# Fitting a minibinder to a Latilactobacillus helix-turn-helix protein

The site on this helix-turn-helix domain-containing protein from Latilactobacillus posed a mixed chemical problem. Aromatic and aliphatic side chains lay among histidines and charged groups, so a binder had to cover nonpolar surface while finding partners for the polar atoms nearby.

Target sequence: MKDFFLSSKAITLLQLFKYIEYADESPTLKEIMLQFSLSKITAIRYLKEIQQDLTELDPQLKLVTADNQYSVVYPVGCSFGATIFKLRYTYIVRTTKFQVMDALFKNNFSSIQALSEAVNLSPSTIQNIIKSLKRYFQHFHVSISFRGNQNIVGDPLHIRILTVYTYSAIYRGGLSPDFVTNRSKYTLTVKDHLSFSQRHQIETLKAVTYFDLIQKKTS

Starting binder, 86 residues: MTEKEKKKKLLEFMQDLAKEVKEASKDPKSAEGKEKLKSAKSKLEIAKNEYELLEEAEDDDDEAKMIDVLLLIFRVNQLIEEAENS

Folding the sequences together gives this model.
Amino acid sequence: MKDFFLSSKAITLLQLFKYIEYADESPTLKEIMLQFSLSKITAIRYLKEIQQDLTELDPQLKLVTADNQYSVVYPVGCSFGATIFKLRYTYIVRTTKFQVMDALFKNNFSSIQALSEAVNLSPSTIQNIIKSLKRYFQHFHVSISFRGNQNIVGDPLHIRILTVYTYSAIYRGGLSPDFVTNRSKYTLTVKDHLSFSQRHQIETLKAVTYFDLIQKKTS
Amino acid sequence: MTEKEKKKKLLEFMQDLAKEVKEASKDPKSAEGKEKLKSAKSKLEIAKNEYELLEEAEDDDDEAKMIDVLLLIFRVNQLIEEAENS
């Protein structure tokens, strides 16, 4: 489930970025190709995509090549931990699974057709994504329906925890604890940067702390 | 103890704690009810700390257990607050 909103390619891009950072020496293209079982053409394409995505986050953040070895140059005040957090967020919000789920948290749709029009995806694509979202929501004992006043159906506490858990995992615990029914308050921004050394149980730790704050505010 | 066993035991602890709080909530203003609720608050803090120490889920079964623990932590907190404000 931690990779639920990530494409297979995005997972590989994040793993490649980690590999470059953690290698004892900056890896060569050949070492990257062997590590990830990639063709030369695919490996070069993935490295260019990482470079472009890093530059979009910050123009001074660069994937550089020297002596056929790849490394990342970080501007002052920027870290690997903050960077991989923002990169992961970027890849999550690009997915159609995230876009459909985000729309369901923000609005109520009378039909699959209405949702299809709102997110500009075919009805068959929406139906497949809804299947995946239903399996994800089931962990929280929450269902999805188009037959009532609300698309997201279940115990209000479970729906709040689902929402906070989902967006906490995306933002890595830098969440505003405001869990109010106003739809604009479900739109979270990237505000926090967590050091890489805090990554073990950090999403879980912050989810518990954040849920305590939200429960006090919404009681 | 393995990570899977830790998650299972924490889930069982939280299931038992939820039962204790539901029972204490039947007469929350009595001396016995107040003491049981105070004890439950301490157990809840222990459970929160244990949850924070868990390693990431290895598979869907582990993740389901961790989510169920999380749901119970918030439910128990809600039940305690409701009982104290009754």
């Amino acid at each position: 489930m931690k990779d639920f909103f990530l494409s297979s390619k995005a997972i590989t891009l994040l793993q490649l970025f980690k590999y470059i950072e953690y290698a004892d020496e900056s890896p060569t293209l050949k070492e990257i190709m062997l590590q990830f079982s990639l063709s030369k053409i695919t490996a070069i394409r993935y490295l260019k995509e990482i470079q472009q995505d890093l530059t979009e986050l910050d123009p001074q953040l660069k994937l550089v090549t020297a002596d056929n070895q790849y490394s990342v140059v970080y501007p002052v005040g920027c870290s690997f931990g903050a960077t991989i957090f923002k990169l992961r967020y970027t890849y999550i919000v690009r997915t159609t699974k995230f876009q459909v789920m985000d729309a369901l948290f923000k609005n109520n749709f009378s039909s699959i057709q209405a949702l299809s029009e709102a997110v500009n995806l075919s009805p068959s694509t929406i139906q497949n994504i809804i299947k995946s979202l239903k399996r994800y929501f089931q962990h929280f004992h929450v269902s999805i329906s188009f037959r009532g006043n609300q698309n997201i159906v279940g115990d209000p506490l479970h729906i709040r925890i689902l929402t906070v858990y989902t967006y906490s995992a995306i933002y890595r615990g830098g969440l505003s604890p405001d869990f109010v029914t106003n739809r604009s308050k479900y739109t979270l921004t990237v505000k926090d940067h967590l050091s890489f050394s805090q990554r073990h149980q950090i999403e879980t730790l912050k989810a518990v702390t954040y849920f305590d704050l939200i429960q006090k505010k919404t009681s | 103890m393995t990570e899977k066993e830790k998650k299972k035991k924490l889930l069982e602890f939280m299931q038992d704690l939820a039962k204790e709080v539901k029972e204490a909530s039947k007469d929350p203003k009595s001396a016995e009810g107040k003491e049981k609720l105070k004890s439950a608050k301490s157990k809840l803090e222990i459970a929160k700390n244990e949850y924070e120490l868990l390693e990431e889920a290895e598979d869907d079964d582990d993740e389901a257990k961790m989510i169920d623990v999380l749901l119970l932590i918030f439910r128990v907190n809600q039940l305690i607050e409701e009982a104290e404000n009754s």

The starting design met the target mainly through its third helix. Each mutant was compared with the parent, meaning the best design so far. All structures here were modeled, and every effect on binding is a prediction, not a measurement.

## 1. D60E

Predicted affinity fell with D60E. Near the start of helix 3, D60 had only grazed target H139, whereas the longer glutamate lay against it and formed a hydrogen bond. The binder also shifted, giving its K48 a salt bridge with target D178 but bringing its E45 near that same negative charge. The repulsion may have offset the gains.

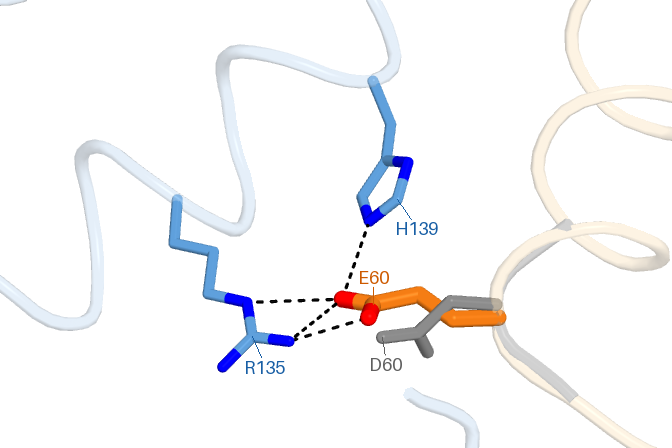
D60E near target R135 and H139, with the old binder overlaid on the new pose; in all close-ups the old side chain is gray, the new one orange and target residues blue. Only one of the repeated predictions is pictured each time, with dashes for its possible hydrogen bonds; only those that persist from model to model count as bonds in the text.

## 2. R75K

R75K was predicted to be strongly deleterious. The arginine had formed a salt bridge with target D155 and rested against L157, and the mutant could not be placed reliably. Lysine kept the charge, which suggested that arginine's reach or its flat guanidinium group mattered too.

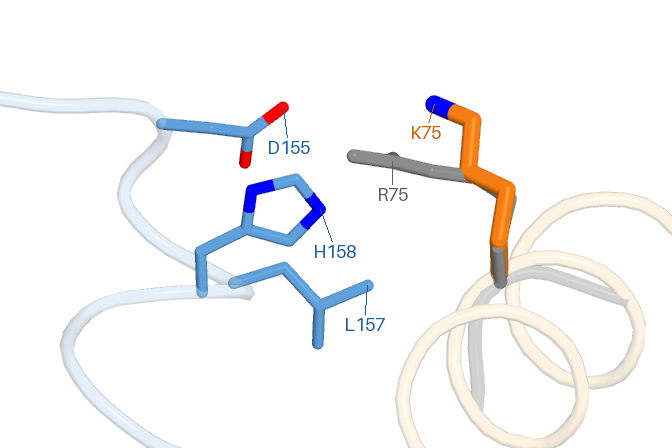
R75K overlaid on the parent's pose, with target D155, L157 and H158.

## 3. L71W

The L71W mutant was far less likely to bind, by the model. Leucine had nestled among target F140, H158 and I161, but tryptophan yielded no trustworthy arrangement. Its rigid double ring was probably too large for the space.

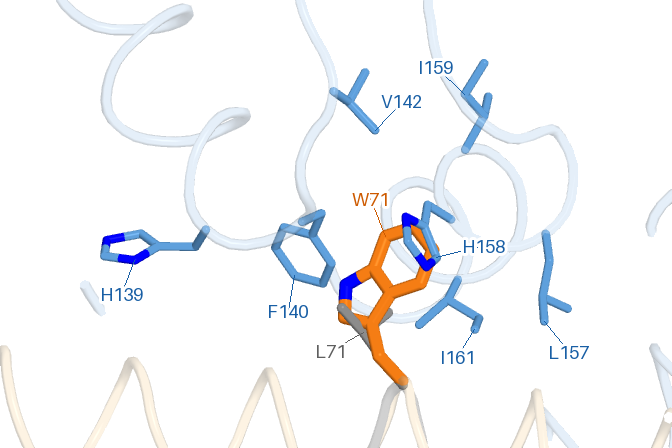
L71W overlaid on the parent's pose, among target F140, H158, I161 and their neighbors.

## 4. E63L

E63L was computed to be unfavorable. Glutamate had touched target M1 and hydrogen-bonded to both its backbone and Y165. In a different pose, leucine contacted M1, Y136, H139, F140 and Y165 but could form neither bond. Wider nonpolar contact apparently did not repay that loss.

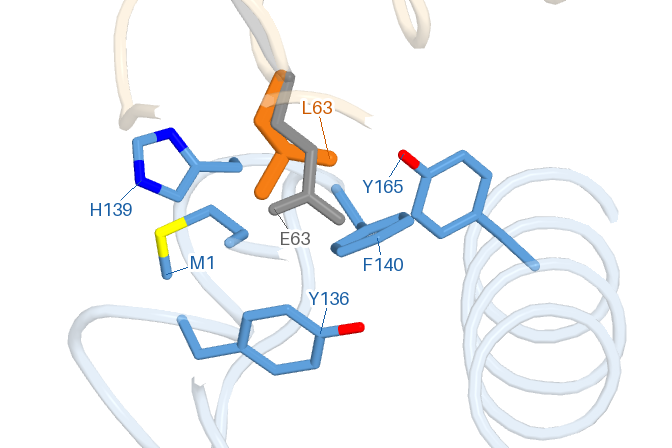
E63L with target M1, Y136, H139, F140 and Y165, the old binder overlaid on the new pose.

## 5. F74G

Predicted affinity rose with F74G. Phenylalanine had pressed against target L157 and I161, while glycine only brushed L157 and V180. The binder shifted, and its D68 lost a hydrogen bond to target H141. These losses did not explain the gain, although removing the ring may have let the helix settle better. This mutant became the parent.

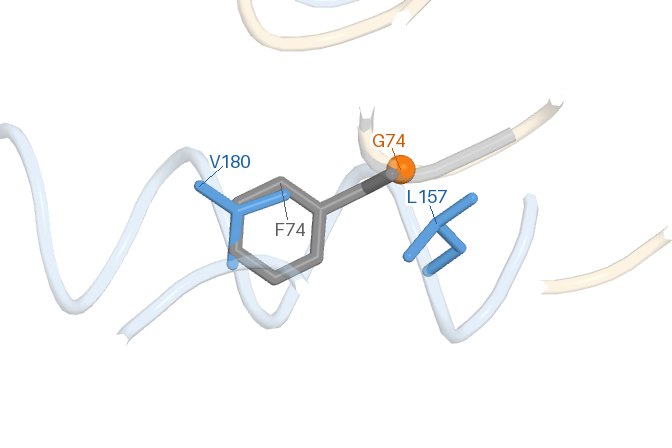
F74G beside target L157 and V180, the old binder overlaid on the new pose.

## 6. L71G

The L71G mutant was expected to be a much weaker binder. Leucine's contacts with target F140, H158 and I161 dwindled to a faint touch on L157 and I161. Binder L70 gained contacts with target I161 and F179, but these seemingly could not make up for the vacated space.

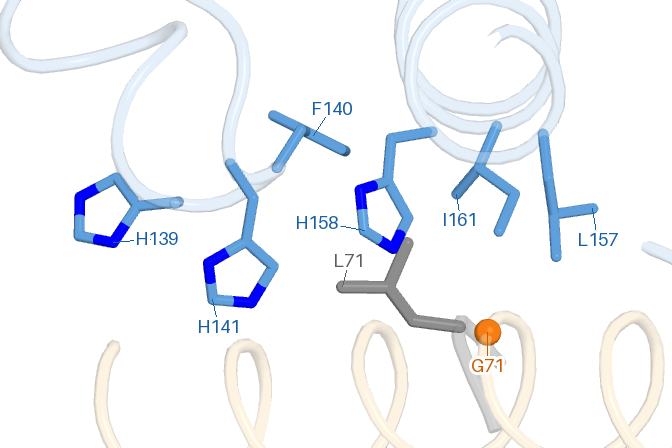
L71G with surrounding target residues, including F140, L157, H158 and I161.

## 7. L70F

With L70F, predicted affinity dropped sharply. Leucine had lain against target Y165, and the mutant's placement was uncertain. Although also hydrophobic, phenylalanine is broader and flatter, and it may have crowded this part of the interface.

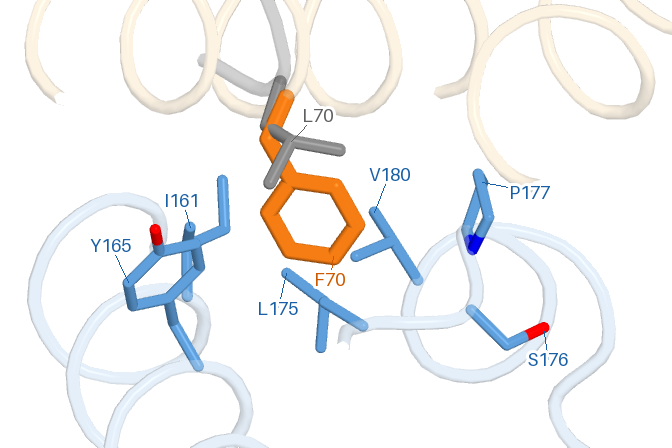
L70F near target I161, Y165, L175 and P177.

## 8. E63W

E63W was predicted to be beneficial. In the parent, glutamate had contacted target M1 and Y165 and hydrogen-bonded to the latter. Tryptophan retained these interactions and added Y136, H139 and F140. Elsewhere, binder L70 gained target L175, while binder I67 lost H139.

Leucine at position 63 had reached the same target residues without a hydrogen bond, albeit in an earlier parent. The indole's advantage therefore plausibly lay in combining a broad aromatic face with a polar NH. The new parent carried both F74G and E63W.

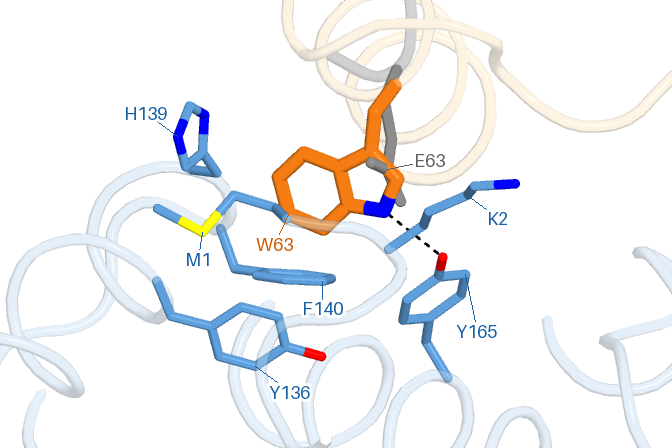
E63W among target M1, Y136, H139, F140 and Y165.

## 9. I67N

I67N was computed to be highly unfavorable. One helical turn from W63, isoleucine had covered target F140 and Y165. No dependable complex emerged with asparagine, whose polar amide was probably a poor partner for those rings.

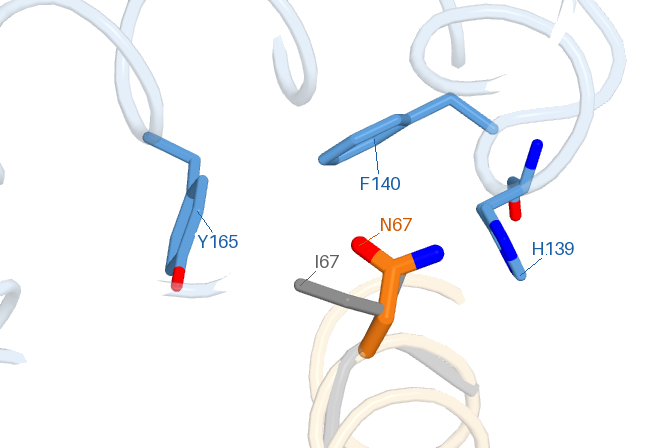
I67N overlaid on the parent's pose, with target H139, F140 and Y165.

## 10. G74S

Predicted affinity fell steeply with G74S. Glycine had skimmed target L157, I161 and V180, whereas serine met them more closely and hydrogen-bonded to the V180 backbone. Binder L70, however, lost target L175. Size alone was an unlikely cause, since even phenylalanine had been accommodated here. A hydroxyl among nonpolar side chains may have cost more than its bond returned.

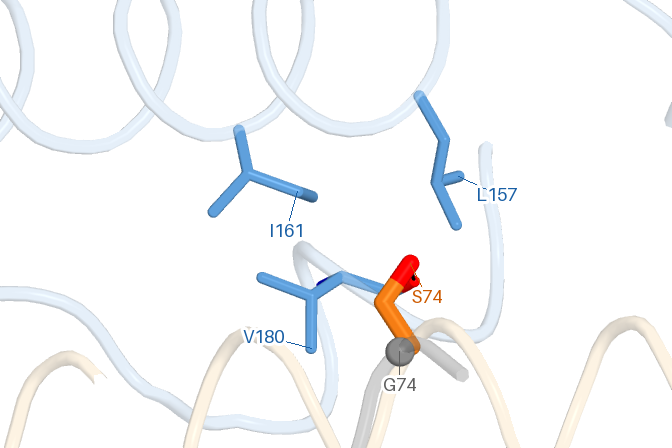
G74S beside target L157, I161 and V180.

## 11. I73D

By the model, I73D made binding much less likely. Isoleucine had made only glancing contact with target P177, V180 and T181, yet the mutant had no well-defined placement. Such light contacts explained little, but aspartate may have destabilized the helix or been costly to shield from water.

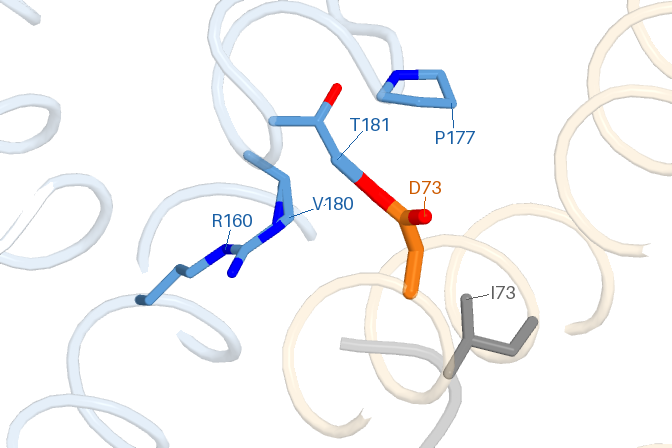
I73D with target R160, P177, V180 and T181.

## 12. L71V

The L71V mutant was expected to bind more weakly. Valine touched target H141 in place of leucine's F140, H158 and I161. Binder I67 regained target H139, but L70 lost L175 and R75 lost L157. Valine preserved the nonpolar character but appeared too short to reach leucine's partners.

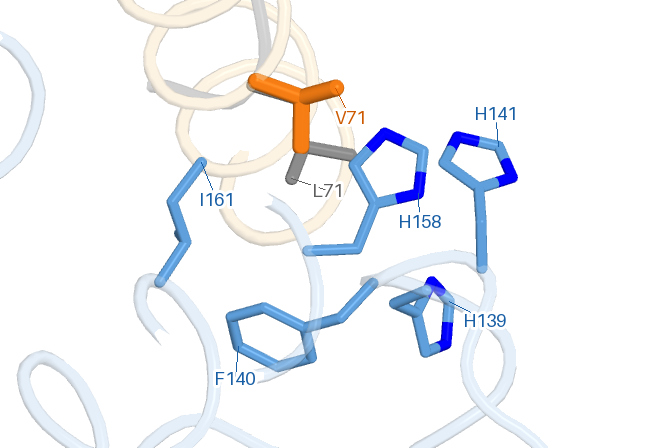
L71V with target H139, F140, H141, H158 and I161.

## 13. L71D

L71D was predicted to be severely deleterious. With aspartate replacing the leucine that met target F140, H158 and I161, the binder could not be positioned with any certainty. Burying a carboxylate there would probably be costly. Together, the substitutions at 71 suggested a need for both hydrophobicity and the right size.

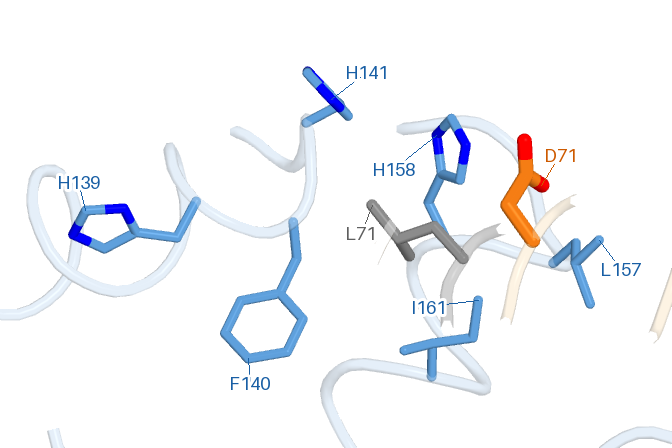
L71D amid target residues including F140, H158 and I161.

## 14. D60M

D60M lowered predicted affinity greatly. In this parent, aspartate accepted a hydrogen bond from the backbone of target M1, and the methionine mutant gave no reliable complex. Methionine was poorly suited to replace that bond. Because glutamate had also fared worse earlier, a short polar side chain seemed preferable.

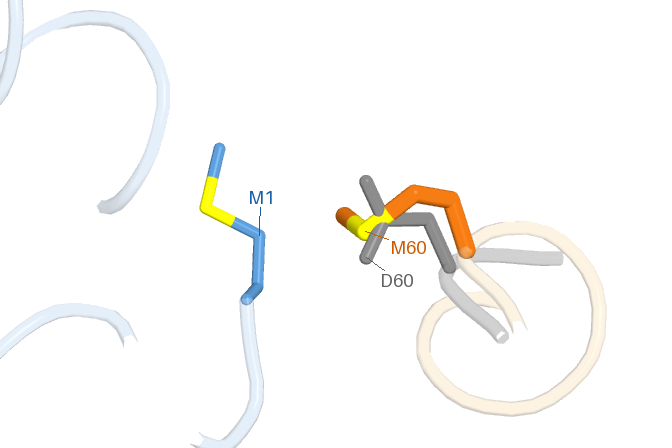
D60M overlaid on the parent's pose, beside target M1.

## 15. G74D

G74D was computed to be very unfavorable. Glycine had sat lightly against target L157, I161 and V180, while aspartate left the binding mode unresolved. As with serine, a polar group probably suited these nonpolar neighbors badly.

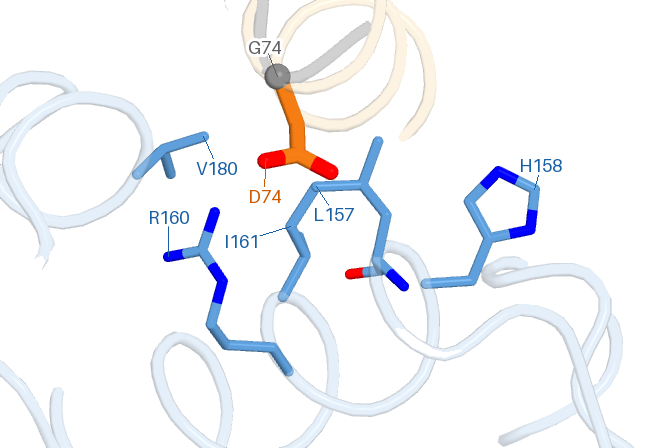
G74D overlaid on the parent's pose, near target L157, I161 and V180.

## What this target wants

The best design combined F74G and E63W. It had a confidently modeled interface and was expected to be a much stronger binder than the starting design.

Final binder: MTEKEKKKKLLEFMQDLAKEVKEASKDPKSAEGKEKLKSAKSKLEIAKNEYELLEEAEDDDDWAKMIDVLLLIGRVNQLIEEAENS

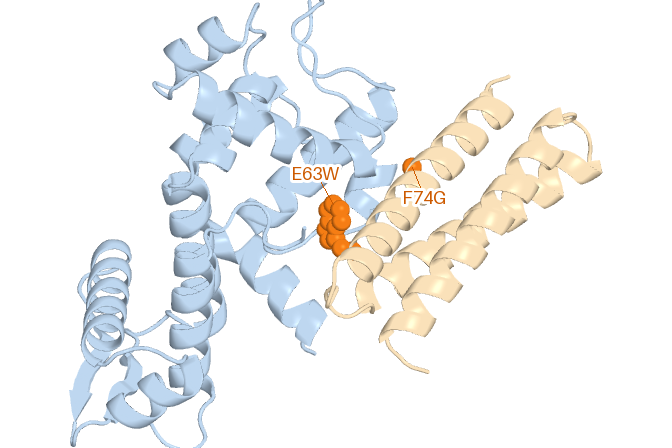
The final complex, with the target pale blue, the binder pale orange and side chains that differ from the start shown as orange spheres.

The predictions favored an interface carried by binder helix 3. At position 63, they preferred a large aromatic side chain able to hydrogen-bond to target Y165. Medium-sized aliphatic residues suited the middle: I67 against target F140 and Y165, L70 against Y165, L175 and P177, and L71 among F140, H158 and I161. Glycine did best at 74.

At the ends of this stretch, the model favored D60 at the target's M1 backbone and R75 paired with target D155. Helix 2 added contacts around target P177, including a salt bridge from binder K48 to D178, but was not mutated.

The predictions argued against polar replacements at 67, 71, 73 and 74, larger rings at 70 and 71, and shortening L71. They also disfavored lengthening D60 or replacing R75 with lysine, even when the charge was preserved.